A phenylalanine on one of the target's helices was the landmark of this site, with leucines, a tryptophan and a scattering of polar side chains around it. The target was a DUF4435 domain-containing protein from Pseudosulfitobacter pseudonitzschiae, and its partner a 65-residue minibinder. All structures and outcomes here were computed, and none was confirmed by experiment.

Target sequence: MSDVVSSLSSGFMTLEDGLLVLGERYGPITIVSEGNNSIILSKWCELFFPKLKVLKGAESKSGFRQLCTLSHFLDGQNTRHKWLIVVDCDKFGELEKIKSGHAVESFAFDFHENRICKTGIENMFNEDLLKDYARLRTGEKGEALIFESPQKREFANFIKEKGKEEHFVNFLKLKEKVESMLTSVSSENPD

Starting binder: EKEIISIYDKDVKVATVQIIDDYVVVQFPLNGEIIILYLDIRGGESEEEAIKRVIAFIKELLKSQ

The two are predicted to dock like this:
């Protein structure tokens, strides 16, 4: 124990009403995404990587910009704590705005064929599961399944409360990405 | 160093920065959570330059809120 680390560790561990001490309370990787993605990713982490932290995403339209700002700040850091920025498949063309390097890595979901949800993290879930949360709307063009913000919110709450490993079968590439990062952190900080 | 630098937006404290041993320790709010980061000083960067980089980051972050 050093007097500086002890003092700081004590303050960090008590967390002044929500303060996070990354790396001391959670694993060596922090996952960050936009809005409702953080809810789904938190459940995914509870199931597959229970020591990792997923930060709350911005609920505003500035969420992707916030991720970019964070990446540029963290770039070039030689930290024992790494960051994974996870974005939807429709942000693949904007990944270059995220500064990736030693401390920060990025991941975009692949495009996944889905008739209920074409973009967004919900795209990675089985259509039959999403259909339970879609709403049928009858209009001049006939019937259509609606899966917009209210439906996405209900689905995210379902995953938060009832999510299971089998719901995440299409998250394998993300799991491999996290496993690769965990291996990298271990080899850089051997016991 | 033991000095704590407070960053204000007008009259509201929005972050703190402290140099502790070889780390720049930053405390700031992000989306309703308060986060503390231990950052290494970049190669070729002085403590003053690291603090300036943190200040610029906080200013930019405030624009996204």
């Amino acid at each position: 124990m050093s007097d500086v680390v002890s003092s700081l560790s004590s303050g960090f561990m008590t967390l002044e009403d929500g303060l996070l001490v990354l790396g001391e309370r959670y694993g060596p990787i922090t996952i960050v995404s936009e809005g409702n993605n953080s809810i789904i990713l938190s459940k995914w982490c509870e199931l597959f990587f229970p020591k990792l932290k997923v930060l709350k995403g911005a609920e505003s339209k500035s969420g992707f910009r916030q991720l970019c700002t964070l990446s540029h700040f963290l770039d070039g850091q030689n930290t024992r704590h790494k960051w994974l920025i996870v974005v939807d498949c429709d942000k693949f063309g904007e990944l270059e705005k995220i500064k990736s390097g030693h401390a920060v890595e990025s991941f975009a979901f692949d495009f996944h064929e889905n008739r209920i949800c074409k973009t967004g993290i919900e795209n990675m879930f089985n259509e039959d599961l999403l259909k339970d949360y879609a709403r049928l709307r009858t209009g001049e063009k006939g019937e259509a399944l609606i899966f917009e913000s209210p439906q996405k919110r209900e689905f995210a709450n379902f995953i938060k409360e009832k999510g299971k490993e089998e719901h995440f079968v299409n998250f394998l590439k993300l799991k491999e990405k996290v496993e690769s990062m965990l291996t990298s952190v271990s080899s850089e900080n051997p016991d | 160093e033991k000095e704590i630098i407070s960053i204000y937006d007008k009259d509201v404290k929005v972050a703190t920065v402290q140099i502790i041993d070889d780390y720049v320790v930053v405390q700031f709010p992000l989306n309703g959570e308060i986060i503390i980061l231990y950052l290494d000083i970049r190669g070729g960067e002085s403590e003053e330059e690291a603090i300036k980089r943190v200040i610029a980051f906080i200013k930019e972050l405030l624009k996204s809120q």

In the starting model, the binder's Arg53, Val54, Phe57 and Leu39 gathered around that phenylalanine, Phe73, while its fourth strand paired with the backbone of target Leu20. Each trial made its swaps together on the baseline, the best design up to that point.

Applied to the baseline, Asp40Ser, Arg42Glu and Ser64His were predicted to disfavor binding strongly. Binder Arg42 had hydrogen-bonded to the backbone of target Asp75, whereas glutamate only grazed Gln77. The binder's Ser40 and His64 gained hydrogen bonds to target Asn78 and Thr69, apparently without compensating. Putting an acid near Asp75 may have been the expensive part.

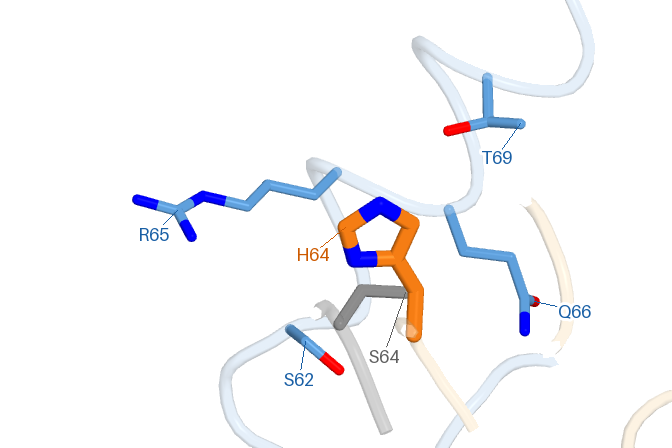
Ser64His beside target Ser62, Arg65, Gln66 and Thr69, with the old side chain gray, the new one orange and target residues blue. Only one of the repeated predictions is pictured each time, with dashes for its possible hydrogen bonds; a bond that most other predictions lack is treated as absent in the text.

According to the prediction, the Leu37Phe, Arg42Gln and Phe57Leu variant bound far worse than the baseline. It could not be placed reliably, leaving only the old contacts to reason from. Binder Leu37 had rested on target Trp83, and Phe57 had spanned the target's Thr69, Leu70 and Phe73, a surface that leucine might cover less fully.

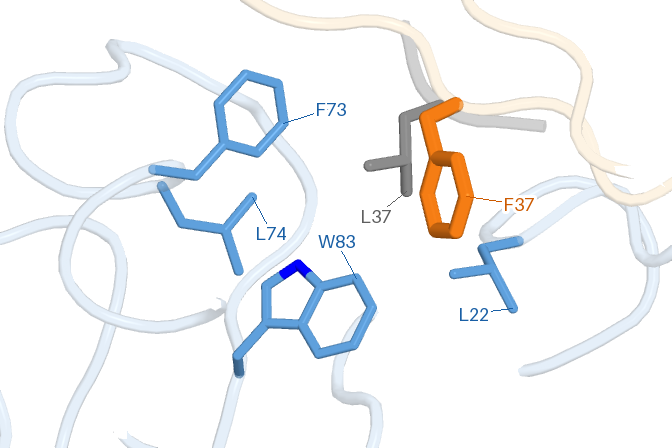
Leu37Phe, laid onto the earlier pose, near target Leu22, Phe73, Leu74 and Trp83.

With Glu1Ser, Tyr23Arg and Val54Ser, the design ranked above the baseline in predicted binding and replaced it. Binder Tyr23 had made no lasting contact, but arginine donated hydrogen bonds to the backbone of target Val5 and Leu8. Ser54 still lay against target Phe73, and Ser1 stayed free. The pose shifted, moving the binder's strand pairing toward the target's N-terminus, so the gain may reflect the whole rearrangement.

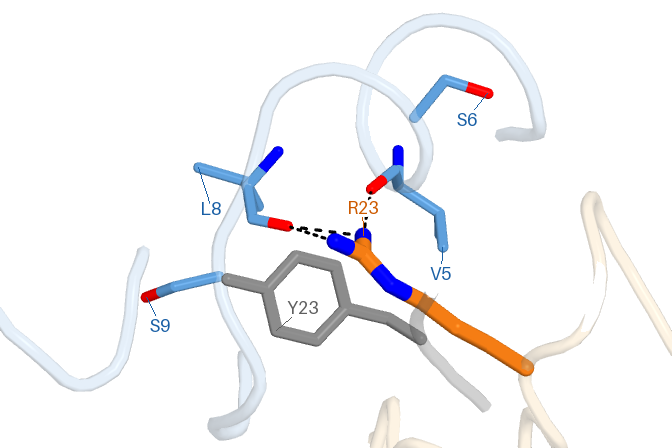
Tyr23Arg with target Val5, Ser6, Leu8 and Ser9.

For Leu30Arg, Leu39Met and Leu61Lys, the computed binding outlook was strongly negative. Binder Leu30 and Leu61 had both leaned on target Gln66, and Leu39 on Phe73 and Gln77. No dependable pose emerged. Charged side chains are costly to shield from water, which could explain trouble where leucines had sat.

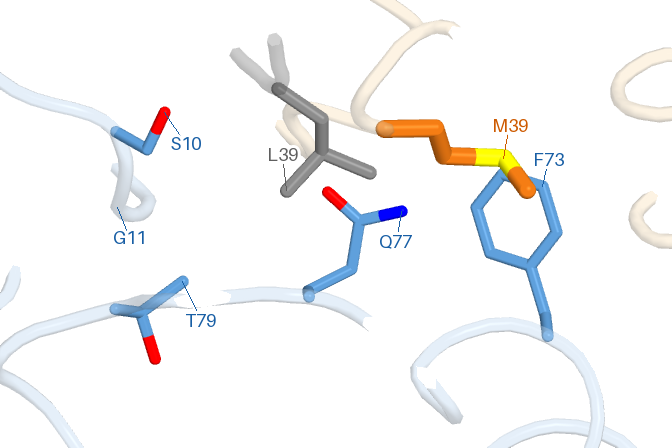
Leu39Met, overlaid on the earlier pose, near target Phe73, Gln77 and Thr79.

The predicted call on Asp40Glu, Ser54Ile and Gln65Asn was worse binding. Lengthening the binder's loop acid traded hydrogen bonding with target Ser10 for Asn78, and in the shifted pose binder Arg23 let go of Val5 and Leu8. Ile54 still met target Phe73 and Asn65 remained marginal, so extra hydrophobic bulk beside the ring did not rescue this combination.

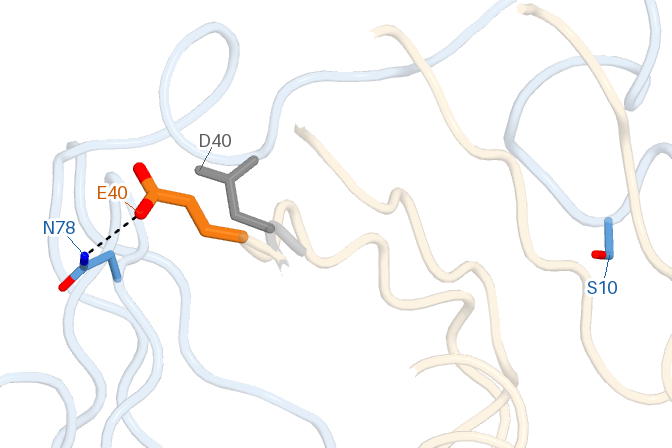
Asp40Glu with target Ser10 and Asn78.

Made on the same baseline, Leu30His, Ile36Phe and Tyr38His heavily disfavored modelled binding. On the binder's fourth strand, Ile36 and Tyr38 had paired with the backbone of target Met13 and Gly11, and the tyrosine had nestled along the stretch from Val5 to Met13. Reshaping those side chains may have spoiled the fit, though the variant's position was too uncertain to tell.

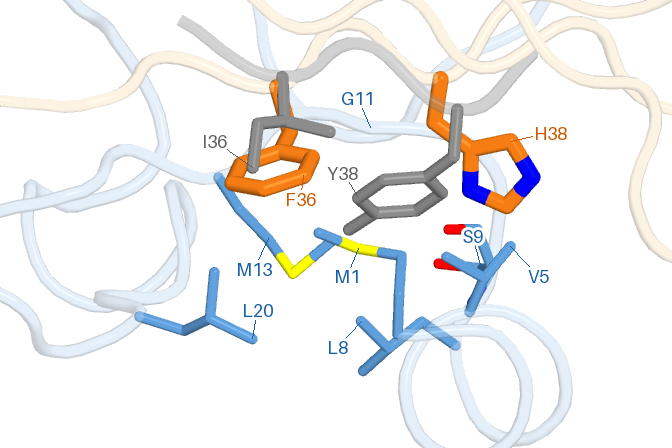
Tyr38His and Ile36Phe, set on the earlier pose, near target Val5, Leu8, Gly11 and Met13.

The Asp21Glu, Leu37Lys and Glu60Gln variant was predicted to bind much more weakly than the baseline. It found no convincing pose. Binder Leu37 had been lying against target Phe73 and Leu74, an unwelcoming place for lysine, while glutamine could not keep Glu60's salt bridge to target Arg65. Binder Asp21's hydrogen bond to target Ser6 was also at stake.

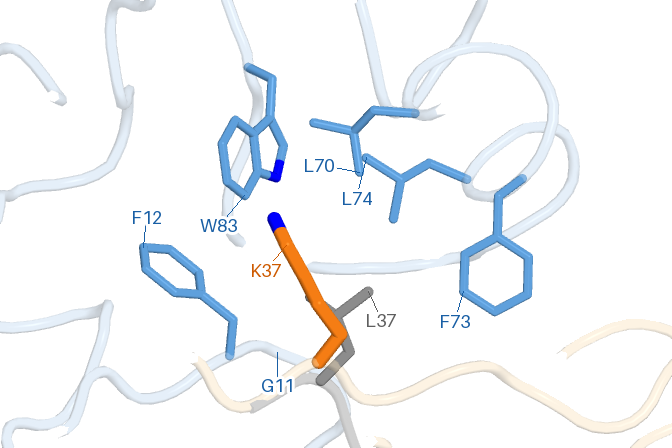
Leu37Lys, placed on the earlier pose, among target Leu70, Phe73, Leu74 and Trp83.

With Asp40Glu, Glu60Val and Ser64Gln, expected binding fell far below the baseline. Again the binder gave up the acid facing target Arg65, while altering its contacts with the target's Ser10, Ser62 and Gln66. The missing charge was a plausible cause, but there was no trustworthy pose to check.

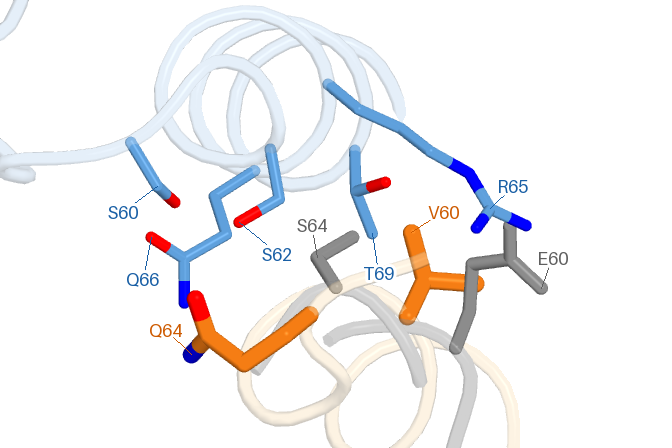
Glu60Val and Ser64Gln, laid onto the earlier pose, near target Ser62, Arg65, Gln66 and Thr69.

The modelled binding outlook for Asn31Leu, Ile35Val and Leu62Asn was positive, and this became the baseline. In the binder's loop, Asn31 had hydrogen-bonded to the backbone of target Lys56 and Ala58; leucine instead tucked against Ala58, Gly63 and Leu67. As the pose adjusted, binder residue 35 left target Leu55 for Trp83, which binder Leu30 also reached. Asn62 stayed clear of the target. Better burial of nonpolar surface probably outweighed the lost hydrogen bonds, which included those of binder Arg23.

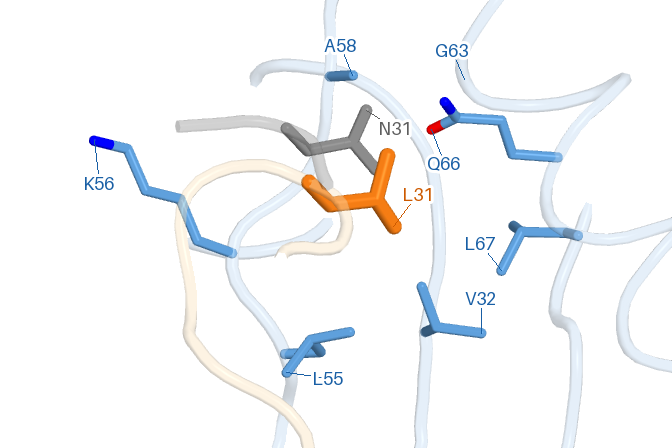
Asn31Leu with target Lys56, Ala58, Gly63 and Leu67.

Added to that baseline, Ile4Leu, Asp9His and Ser64Asp favored predicted binding and were carried forward. Binder Ser64 had by then lost steady contact, but aspartate hydrogen-bonded to target Ser62 and formed a salt bridge with Arg65. With another shift in pose, binder Glu60 regained its own bridge to that arginine. Neither Leu4 nor His9 engaged the target, making Asp64 the likeliest contributor, although it was never tested alone.

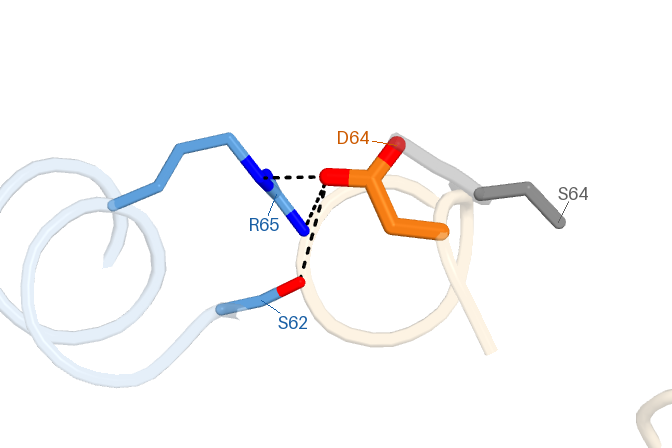
Ser64Asp with target Ser62 and Arg65.

By the prediction, the Ile20Leu, Leu30Ala and Arg53Gln variant bound far less well than the baseline. Binder Leu30 had been nestled against target Leu55 and Trp83, where alanine would probably leave a gap. Binder Ile20 had touched target Phe12, and Arg53 had both lain against Phe73 and bonded to its backbone. Without a reliable new pose, the blame could not be divided.

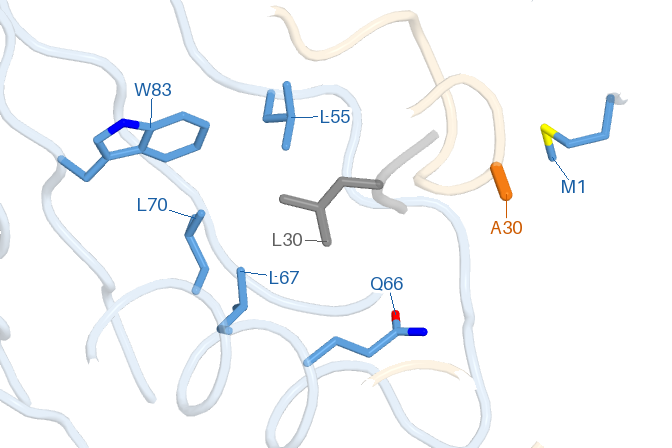
Leu30Ala, overlaid on the earlier pose, near target Leu55, Leu67, Leu70 and Trp83.

With Lys13Tyr, Glu33Lys and Leu39Gly, the design ranked far beneath the baseline in computed binding. Reversing the charge at binder position 33 removed its salt bridge to target Lys53 and its hydrogen bond to the Lys56 backbone. Glycine, having no side chain, surrendered Leu39's packing against target Phe73 and Leu74, and binder Leu37 also left Phe73 as the pose moved. Tyr13 remained outside the interface.

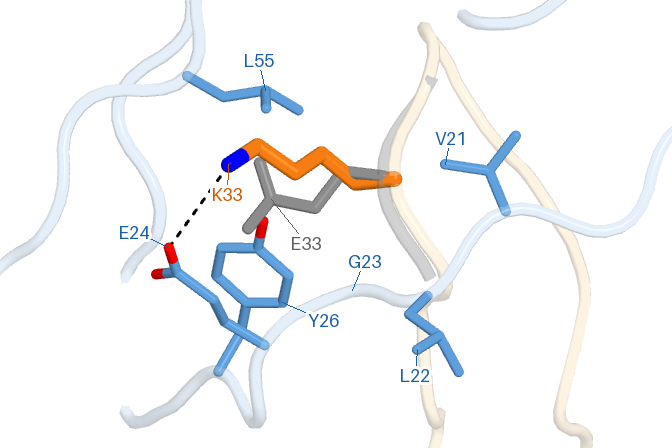
Glu33Lys, with the old binder laid onto the new pose, near target Leu22, Glu24 and Leu55.

For Lys13Ile, Glu60Asp and Gln65Val, the call was no real difference in predicted binding, and the baseline stood. The shorter acid at binder position 60 kept the salt bridge to target Arg65 and added a hydrogen bond to Thr69, while binder Asp64 lost its bond to Ser62. Ile13 and Val65 made little or no contact. Charge seemed to matter more than length at position 60.

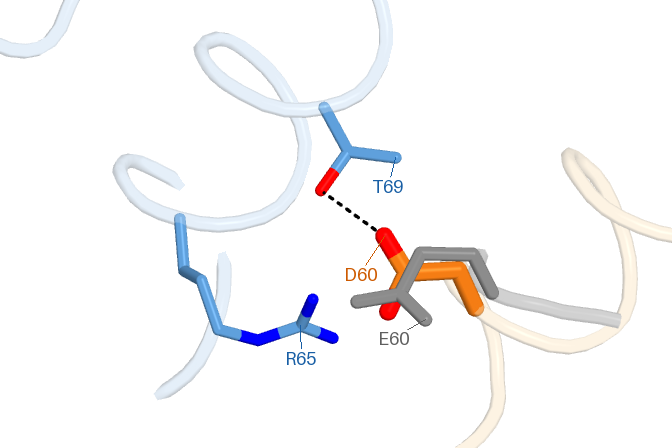
Glu60Asp with target Arg65 and Thr69.

Applied together, Val25Ile, Glu33Ala and Arg53Lys were roughly binding-neutral in the model and were not kept. Binder Ala33 touched target Leu55 but lost the salt bridge, and Ile25 made no steady contact. In a shifted pose, the binder's new lysine bonded to the backbone of target Gly76 instead of Phe73. The Glu33 bridge thus looked dispensable, suggesting that the earlier penalty came from Leu39Gly or from the reversed charge itself.

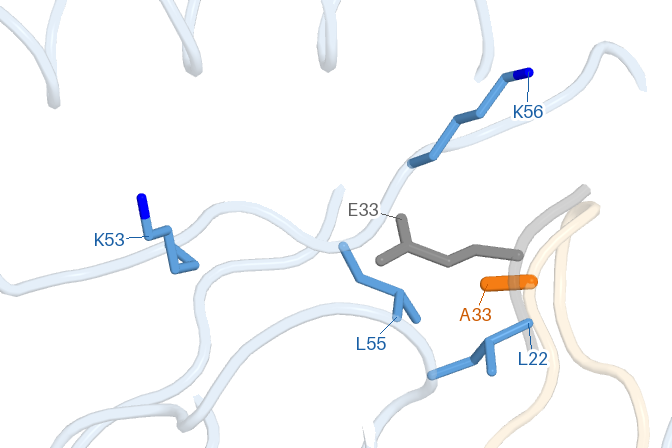
Glu33Ala with target Leu22, Lys53, Leu55 and Lys56.

Leu4Tyr, Gln27Glu and Tyr38Phe gave a sharply negative outlook for predicted binding. None of these binder positions had held a steady contact in the baseline, and only Phe38 gained any, against target Met13 and Thr14. The pose moved, parting binder Leu30 from target Leu55 and breaking Leu31's backbone bond to target Ala58. The local contacts did not explain why.

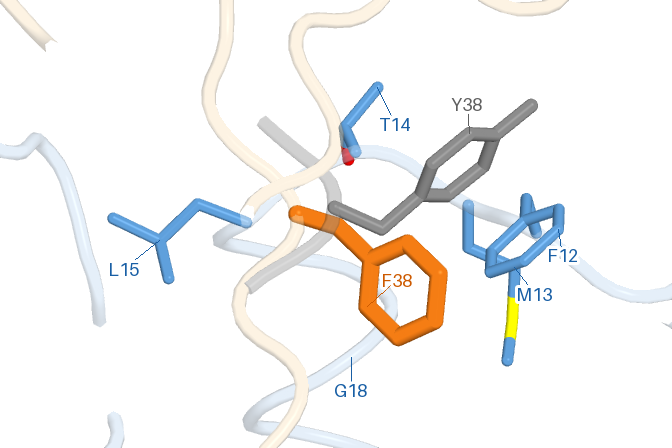
Tyr38Phe, with the old binder set on the new pose, near target Phe12, Met13 and Thr14.

The Ile34Arg, Leu61Arg and Lys63Met variant was computed to bind far worse than the baseline. Its placement was unresolved. Binder Ile34 had been free of steady contact, and removing Lys63 should have eased repulsion from target Arg65. Leu61, however, had sat against target Gln66 and Thr69, so arginine there may have both disturbed packing and put a fresh positive charge near Arg65.

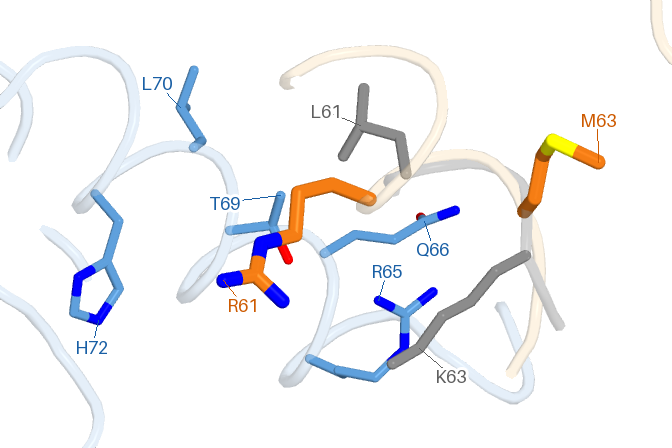
Leu61Arg and Lys63Met, laid onto the earlier pose, near target Arg65, Gln66 and Thr69.

The best design overall came from the trial of Ile4Leu, Asp9His and Ser64Asp, and also carried Glu1Ser, Tyr23Arg, Val54Ser, Asn31Leu, Ile35Val and Leu62Asn. It was predicted to bind far better than the start, with a confidently modelled interface.

Final binder: SKELISIYHKDVKVATVQIIDDRVVVQFPLLGEIVILYLDIRGGESEEEAIKRSIAFIKELNKDQ

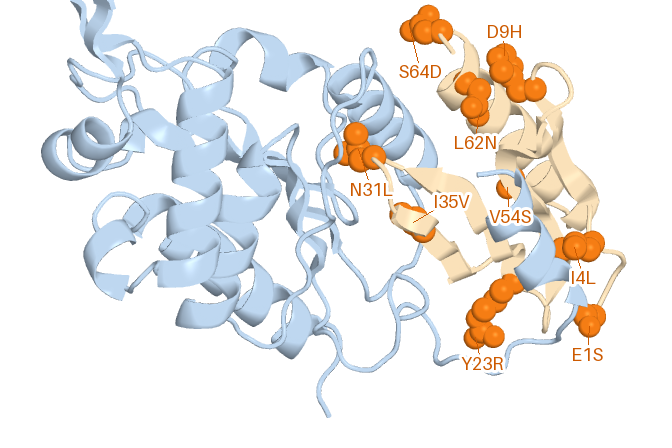
The final complex, with the target pale blue, the binder pale orange and side chains that differ from the start as orange spheres.

The predictions favored a hydrophobic core with acids at one edge, though grouped swaps make each preference an inference. The binder's Leu37, Leu39 and Phe57 covered the target's Phe73 patch, where a small serine sufficed at position 54. Binder Leu30, Leu31 and Val35 supplied aliphatic surface for target Leu55, Leu67 and Trp83, and Leu61 lay along the target's helix. Target Arg65 was best met by glutamate or aspartate at binder position 60 together with aspartate at 64. Arginine at binder position 42, and arginine or lysine at 53, suited the target's backbone from Phe73 to Gly76, while position 33 tolerated alanine.

The predictions argued against shrinking the core leucines or Phe57, putting positive charge at binder positions 30, 37 or 61, and neutralizing position 60. Even mild changes along the fourth strand, such as Leu37Phe, Tyr38Phe and Leu39Met, appeared only in designs expected to bind much worse.